Engineer: The target is a PRC-barrel domain-containing protein from Pseudohalioglobus lutimaris, possibly just one domain of it: MYLMKKQQPVVTSITRARFPQKRKLLGLRGRQLGDVECCGIDLRSGEVKYIELTTPGQNIRIAWCRVGIDEPSGAFRLLGDAGYN

The starting binder is an antibody Fv, with heavy (HC) and light (LC) chains each numbered sequentially: VH: EVQLQESGPSLVKPSQTLSLTCSVTGDSITSRVWSWIRKFPGNKLEYMGYIDPKGNTEYHPSLKSRISITRDTSKNQYYLQLNSVTTEDTATYYCARTDDGYWGQGTSVTVSS VL: DIVLTQSPATLSVTPGDSVSLSCRASQSVLFLIHWYQQKSHESPRLLIKYASQKLSGIPSRFSGSGSGTDFTLSINSVETEDFGMYFCQQVFSWPETFGGGTKLEIK

A model of the two together, with the target as the first chain:
Amino acid sequence: MYLMKKQQPVVTSITRARFPQKRKLLGLRGRQLGDVECCGIDLRSGEVKYIELTTPGQNIRIAWCRVGIDEPSGAFRLLGDAGYN
Amino acid sequence: EVQLQESGPSLVKPSQTLSLTCSVTGDSITSRVWSWIRKFPGNKLEYMGYIDPKGNTEYHPSLKSRISITRDTSKNQYYLQLNSVTTEDTATYYCARTDDGYWGQGTSVTVSS
Amino acid sequence: DIVLTQSPATLSVTPGDSVSLSCRASQSVLFLIHWYQQKSHESPRLLIKYASQKLSGIPSRFSGSGSGTDFTLSINSVETEDFGMYFCQQVFSWPETFGGGTKLEIK
Repeated sequence: MYLMKKQQPVVTSITRARFPQKRKLLGLRGRQLGDVECCGIDLRSGEVKYIELTTPGQNIRIAWCRVGIDEPSGAFRLLGDAGYN
Repeated sequence: EVQLQESGPSLVKPSQTLSLTCSVTGDSITSRVWSWIRKFPGNKLEYMGYIDPKGNTEYHPSLKSRISITRDTSKNQYYLQLNSVTTEDTATYYCARTDDGYWGQGTSVTVSS
Repeated sequence: DIVLTQSPATLSVTPGDSVSLSCRASQSVLFLIHWYQQKSHESPRLLIKYASQKLSGIPSRFSGSGSGTDFTLSINSVETEDFGMYFCQQVFSWPETFGGGTKLEIK
């Protein structure tokens, strides 16, 4: 089975990286929640694991699985209910 | 600045339609998202729904079958219609631009025989 | 729907006391909580957006904190004009929902 050889990610293998361009994260009704410049990448799998959201009040990590692309603008979009939007 | 004012009946009989008007001054109703929110006896608040700049609406799932939010851009007004009311719809109704905290004064509506 | 549970339901204090009001969400809402004050016969007044961002004109004695499921509104040295109801609202997922409120009253 092909999937049997996939290694599980190790926490220490996650590296903070910058996106080539800053993007907005959009919430409900297109609310601009902040800017995303950086992410966490699992170096072993090459998978993005989280994004870093910069807001006026605080910086927050958001799991990649909660993030979609707003096709018209190319911005990131926060998915509402987990995986169902 | 931006001001919102609710108007409409204070008493509605069960099974009738509740119709409210929000008159807006200080900004165009086509530039933002405009909402209806109600507060029940006992201080429970419910976000009933909104209308966006394009005229699209979104409604609370529990109200979807009987609520309508519309607007008249020439009058700078938007409206709430709630069909088939019961005594459980007794509440204070607010129009609001909640994203930046502009609310009307609220209008008390009683649903009673 | 996401349920917000506010505690305590009622908080009786003397002016000058410092207080904390709790809002707990039934699931994570990240930082997407707003706080409102509502006095008798008035409309809600937005105090804090996105857990910690005070709106212009809100006194420095108010502050907000928290993330995930647990959020706090703090009032340092309560003044007589602060008595009334306080509500939290989640703006993470539709339908947006409100907590049941905390009544801040004079002892």

What does the site look like?

Analyst: It is mostly strands and loops. Target Arg29 and Arg31 form salt bridges with HC Asp99 and LC Glu96, while HC Val33 and Tyr50 flank Arg29. LC Leu30, Phe31, Leu32, Tyr50 and Phe92 cover a largely hydrophobic patch of target Leu33, Leu53, Thr55, Ile60, Ile62 and Leu78. All structures and binding effects here come from prediction, not laboratory measurement.

Engineer: Call the best design so far the parent. How does the first trial, HC Y50R + LC Y50M, compare with it?

Analyst: It is expected to be a weaker binder. The parent's HC tyrosine lies against target Arg29 and its LC tyrosine against Leu33. An arginine beside Arg29 could be repelled, but the variant has no reliable placement, so that is only inference.

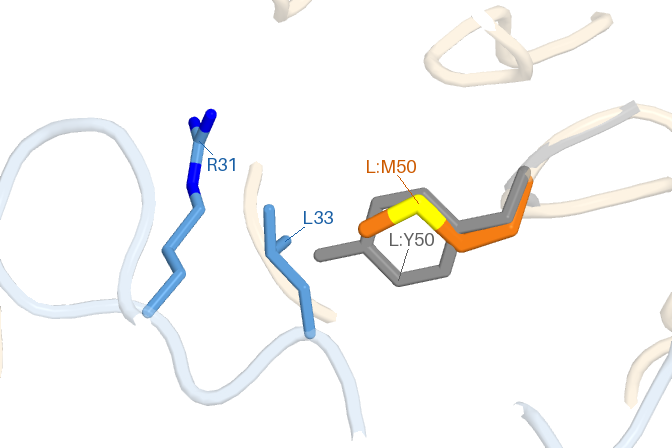
LC Y50M overlaid on the parent's pose near target Arg31 and Leu33, with the old side chain gray, the new one orange and target residues blue. In every panel, a dashed line is a polar contact in that particular model; only those that persist from model to model count as bonds in the text.

Engineer: What about HC T98E + LC L30W?

Analyst: The pair is predicted to weaken binding. HC Thr98 only grazes target Arg29, while LC Leu30 nestles against Ile62 and Leu78. Tryptophan may be too bulky there, though without a dependable pose I cannot tell which swap is responsible.

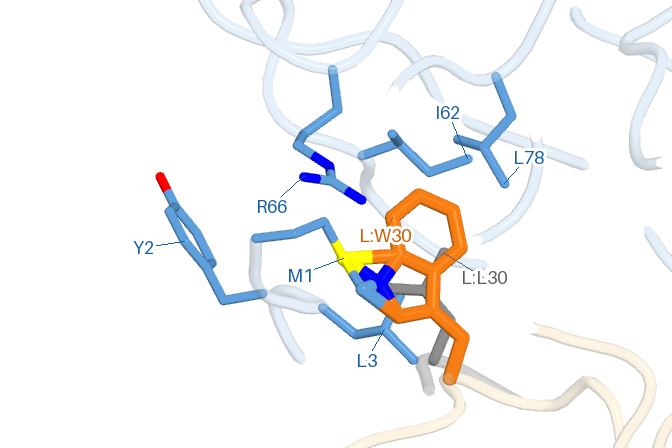
LC L30W with target Ile62, Arg66 and Leu78.

Engineer: And LC F31M + A51G + F92L?

Analyst: The modelled interaction gets weaker. In the parent, LC Phe31 spans target Leu53, Thr55 and Ile60, Phe92 covers Leu78, and Ala51 just brushes Gln58. Losing the broad rings may cost hydrophobic coverage, but the new arrangement is uncertain.

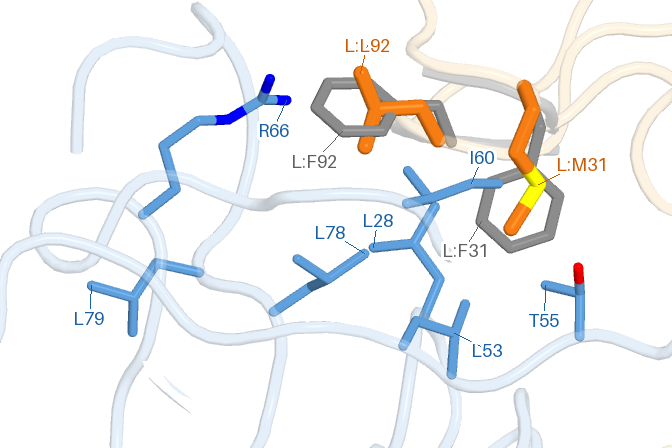
LC F92L + F31M with target Leu53, Thr55, Ile60 and Leu78.

Engineer: What does LC F92L + E96H do?

Analyst: It is predicted to be harmful. Besides shrinking the side chain over target Leu78, it removes the LC carboxylate that pairs with Arg29 and Arg31. Mostly neutral histidine is probably a poor substitute, although no trustworthy pose emerges to show it.

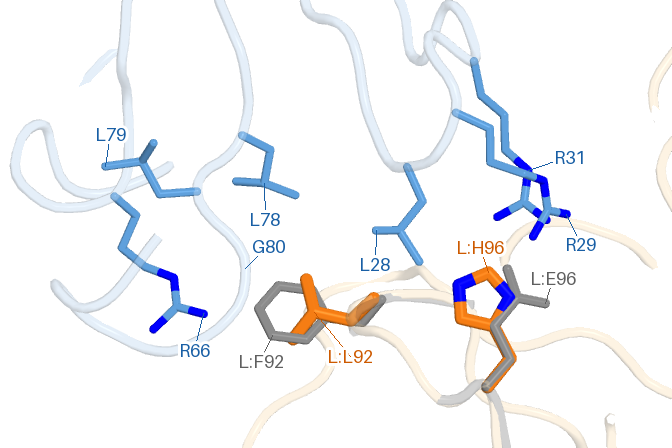
LC F92L + E96H overlaid on the parent's pose near target Arg29, Arg31 and Leu78.

Engineer: How does LC Y50F + F92W fare?

Analyst: It is predicted to be harmless, with no clear gain, so the parent stays. LC Phe50 keeps target Leu33 and adds Arg31, and Trp92 keeps Leu78 and adds Gly80. Meanwhile LC Leu30 loses Ile62 and Phe31 loses Thr55, so gains and losses may cancel.

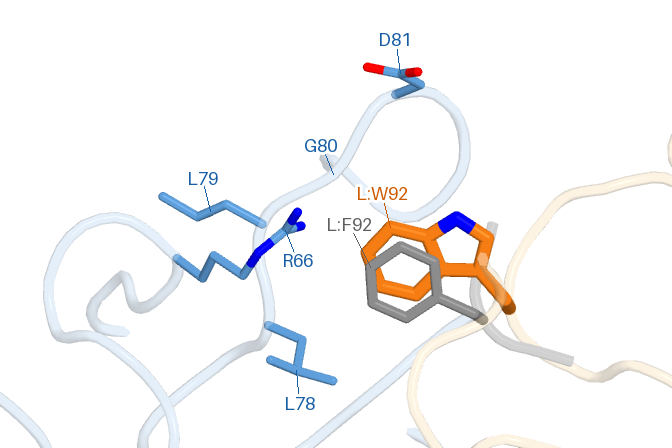
LC F92W with target Leu78, Leu79 and Gly80.

Engineer: And LC F92V + E96R?

Analyst: That variant is expected to be a weaker binder. Valine offers target Leu78 less surface, and LC Arg96 puts a positive charge where glutamate pairs with Arg29 and Arg31. Repulsion is plausible, but the binder's position is unresolved.

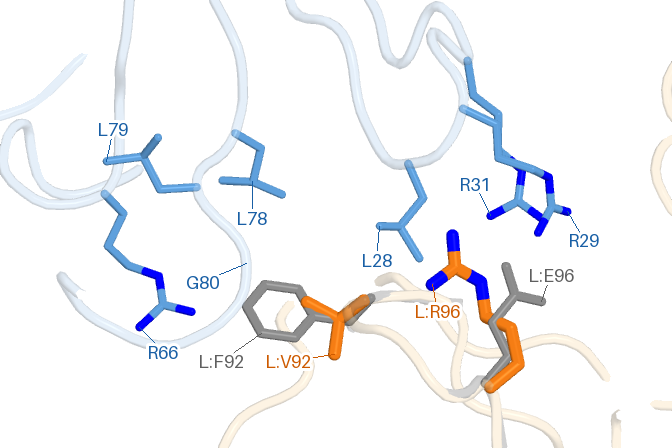
LC E96R + F92V overlaid on the parent's pose near target Arg29, Arg31 and Leu78.

Engineer: What happens with HC Y50A + T98D?

Analyst: The modelled interaction gets stronger, and this becomes the parent. HC Asp98 forms salt bridges with target Arg29 and Arg31, where threonine hardly made contact. Ala50 gives up most of tyrosine's contact with Arg29. That arginine also leaves HC Val33 and Asp99 and engages HC Tyr47 and Glu58, while LC Phe92 gains Gly80. The added acid is a plausible cause, but the swaps are not separated.

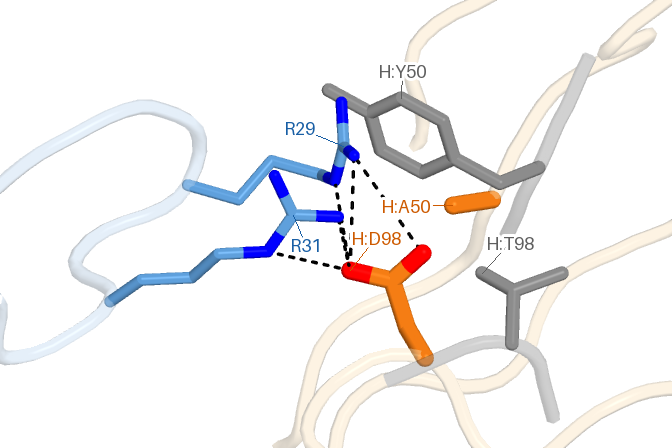
HC T98D + Y50A with target Arg29 and Arg31.

Engineer: From there, what about HC V33I + D98F with LC F92L?

Analyst: It is expected to be a much weaker binder. HC Ile33 makes fuller contact with target Arg29, and LC Leu92 retains Leu78 and Gly80. HC Phe98 rests against Arg29 and Arg31 but cannot form aspartate's salt bridges, which suggests that mere contact does not replace charge pairing.

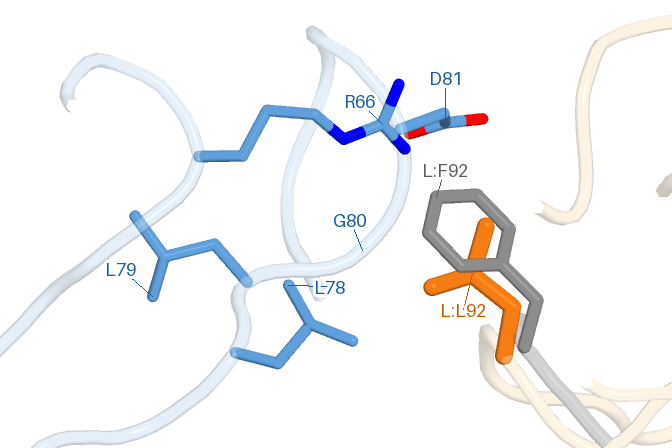
LC F92L with target Leu78 and Gly80.

Engineer: How about LC Q27R + L30I?

Analyst: This is predicted to strengthen binding, and both swaps carry forward. LC Gln27 has no lasting contact, whereas the longer, positive Arg27 forms a salt bridge with target Asp81. Ile30 keeps Leu78 but drops the contact Leu30 has with Arg66 in the parent. The new charge pair may explain the gain, though isoleucine could contribute.

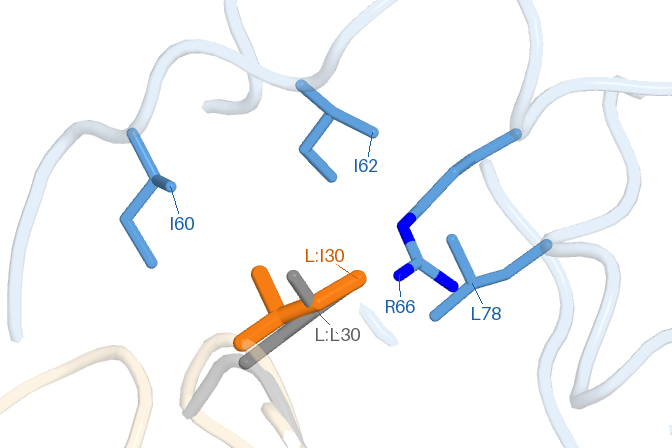
LC L30I with target Ile62, Arg66 and Leu78.

Engineer: What comes of HC E58L + D98E with LC L32V?

Analyst: The modelled interaction gets much weaker. HC Leu58 still touches target Arg29 but loses the salt bridge, and HC Tyr47 loses Arg29 altogether. The shorter LC Val32 keeps Leu33 but not Leu78, while LC Phe31 trades Thr55 for Leu33. HC Glu98 preserves the pairing with Arg29 and Arg31, so keeping that charge is not enough in this combination.

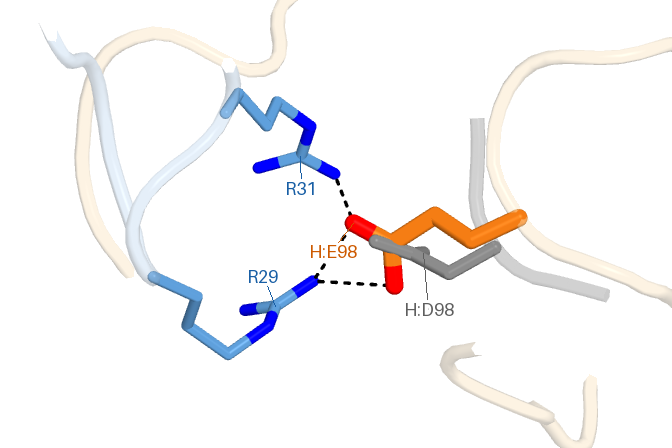
HC D98E with target Arg29 and Arg31.

Engineer: And LC F31L + S52L?

Analyst: It is predicted to be harmful. LC Leu31 holds target Ile60 but lets go of Leu53 and Thr55, and LC Leu32 loses Leu78. Leu52 only skims Gln58, much as serine does. Leucine seems unable to cover the strand surface as the ring does.

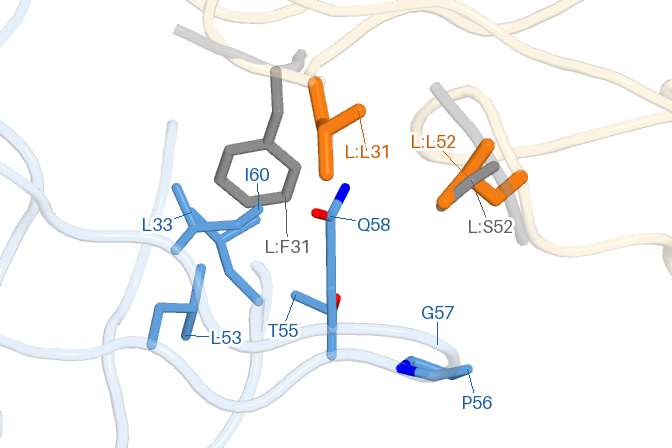
LC F31L + S52L with target Leu53, Thr55, Gln58 and Ile60.

Engineer: What about HC V33Y + A50Y with LC S52N?

Analyst: It is expected to be a stronger binder and becomes the parent. Both HC tyrosines lie against target Arg29, which valine and alanine scarcely reach, and aromatic rings suit arginine's flat, charged end. The restored Tyr50 also hydrogen-bonds to Asn85. HC Tyr47 and Glu58 release Arg29, with Glu58 bonding to Asn85 instead, and HC Asp98 adds a backbone hydrogen bond with Arg31. LC Asn52 settles against Gly57. No single swap can take the credit.

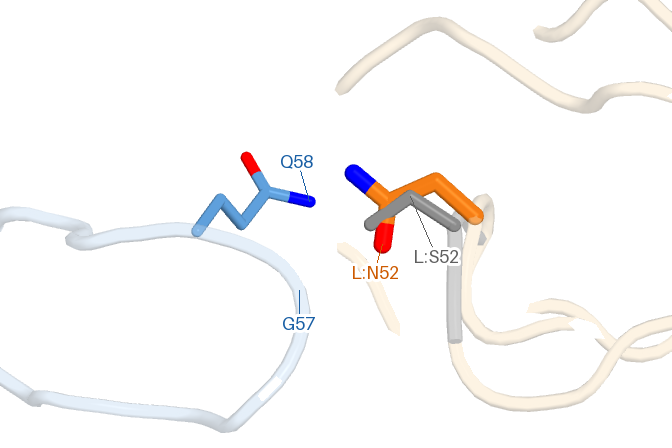
LC S52N with target Gly57 and Gln58.

Engineer: How does LC F31T + Q53I + F92L do?

Analyst: It is predicted to weaken binding sharply. The parent has LC Phe31 over target Leu53, Thr55 and Ile60, Gln53 against Pro56, and Phe92 along Leu78, Leu79 and Gly80. Losing both rings may again strip hydrophobic coverage, but the variant cannot be placed with confidence.

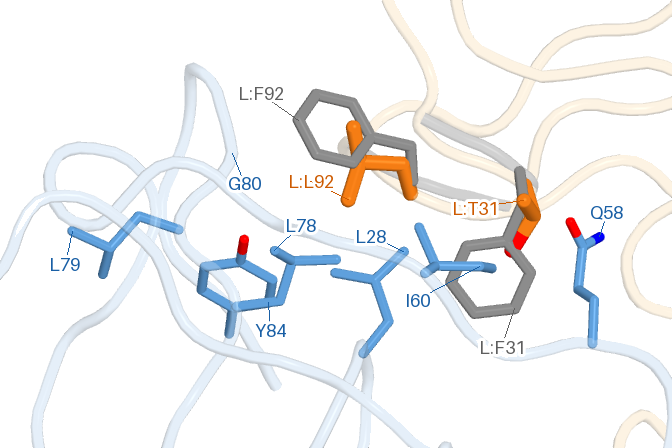
LC F92L + F31T overlaid on the parent's pose near target Ile60, Leu78 and Gly80.

Engineer: And HC Y33L with LC S93K?

Analyst: The modelled interaction gets far weaker. The swaps remove a ring from target Arg29 and the LC serine hydroxyl that hydrogen-bonds to the backbone of Asp81. Lysine might seem to suit a nearby aspartate, but no convincing pose supports that pairing.

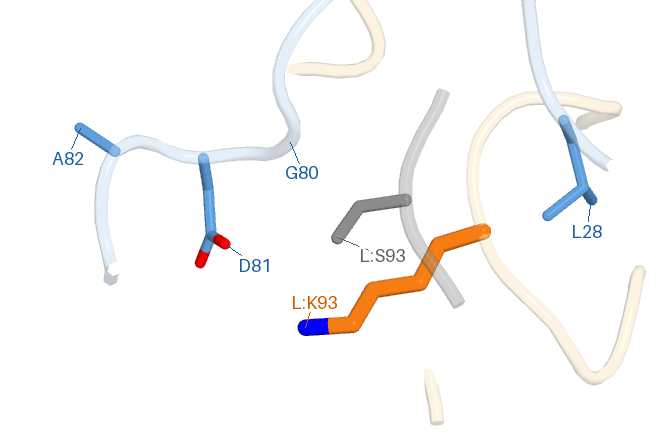
LC S93K with target Gly80, Asp81 and Ala82.

Engineer: What does HC Y50L with LC E96Q do?

Analyst: It is predicted to be very harmful, and the pose shifts. HC Leu50 loses target Arg29 and Asn85, and neutral LC Gln96 loses Leu28 and the salt bridges to Arg29 and Arg31. Both end up against Tyr84. HC Tyr33 and Asp98 also lose their hold on Arg29, though HC Glu58 picks it up. The original ring and acid may together fix the binder's position.

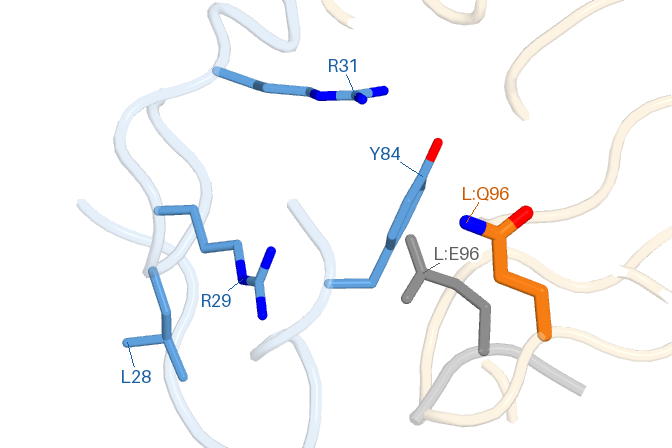
LC E96Q with target Arg29, Arg31 and Tyr84.

Engineer: How about LC Q53V + W94R?

Analyst: It is expected to be a far weaker binder. LC Val53 no longer reaches target Pro56. Trp94 only brushes Leu28, Arg29, Ala82 and Gly83, and its replacement leans on Leu28, perhaps bringing unwelcome charge near Arg29. Elsewhere, HC Glu58 loses Asn85, LC Leu32 loses Leu78 and LC Asn52 loses Gly57, so the disturbance spreads beyond the swaps.

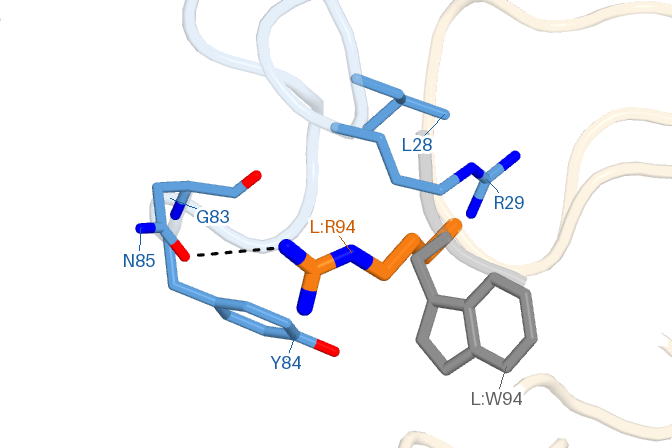
LC W94R with target Leu28, Arg29 and Gly83.

Engineer: And HC Y33I + D98T?

Analyst: This is predicted to weaken binding greatly. HC Ile33 still contacts target Arg29, but Thr98 gives up the salt bridges and the backbone hydrogen bond. HC Asp99 pairs with Arg29 and Arg31 instead, apparently without compensating. The same outlying contacts with Asn85, Leu78 and Gly57 disappear.

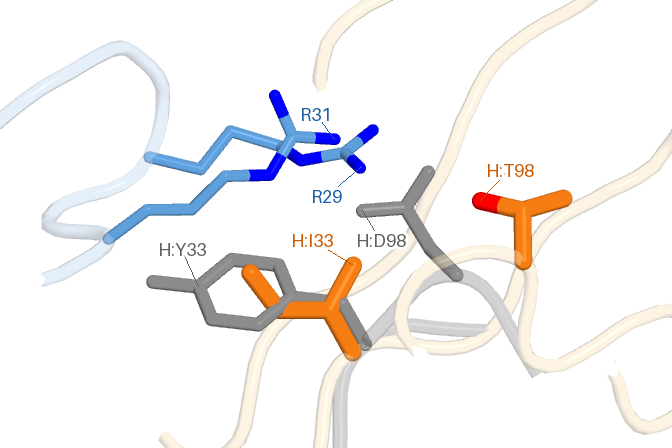
HC D98T + Y33I with target Arg29 and Arg31.

Engineer: What about HC D98Q with LC R27K?

Analyst: The modelled interaction gets much weaker. LC Lys27 keeps the salt bridge to target Asp81, though with less packing. HC Gln98 offers only a hydrogen bond to Arg29, while HC Asp99 takes up Arg31 and LC Leu32 loses Leu78. The missing charge at HC 98 is the likelier cause, but it is not isolated.

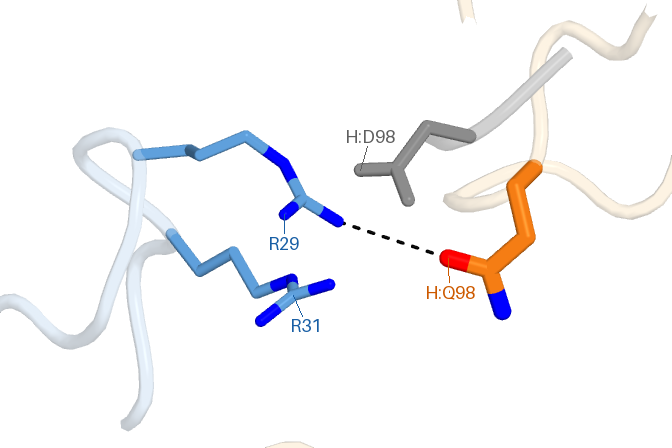
HC D98Q with target Arg29 and Arg31.

Engineer: Which design comes out best overall?

Analyst: The one carrying HC V33Y + T98D and LC Q27R + L30I + S52N, with HC Tyr50 back in place. It has a confidently modelled interface and is expected to be a much stronger binder than the start. Its sequence is: VH: EVQLQESGPSLVKPSQTLSLTCSVTGDSITSRYWSWIRKFPGNKLEYMGYIDPKGNTEYHPSLKSRISITRDTSKNQYYLQLNSVTTEDTATYYCARDDDGYWGQGTSVTVSS VL: DIVLTQSPATLSVTPGDSVSLSCRASRSVIFLIHWYQQKSHESPRLLIKYANQKLSGIPSRFSGSGSGTDFTLSINSVETEDFGMYFCQQVFSWPETFGGGTKLEIK

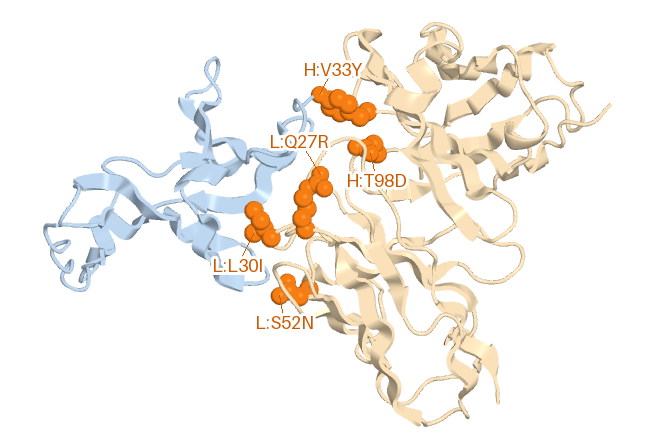
The whole final complex, with the target pale blue, the binder pale orange and side chains that differ from the start as orange spheres.

Engineer: So what does this target want from a binder?

Analyst: The predictions favor acids and aromatic rings around its arginines. HC Asp98 and LC Glu96 pair with target Arg29 and Arg31, while HC Tyr33 and Tyr50 flank Arg29. Over the hydrophobic patch they favor rings at LC 31 and 92, supported by LC Ile30, Leu32 and Tyr50. At the edges, LC Arg27 and Ser93 engage target Asp81, HC Tyr50 and Glu58 bond to Asn85, and LC Gln53 and Asn52 meet Pro56 and Gly57.

They disfavor neutralizing those acids, adding positive charge near Arg29, and shrinking the side chains over the patch. Since the swaps always come in groups, each preference remains an inference from combinations.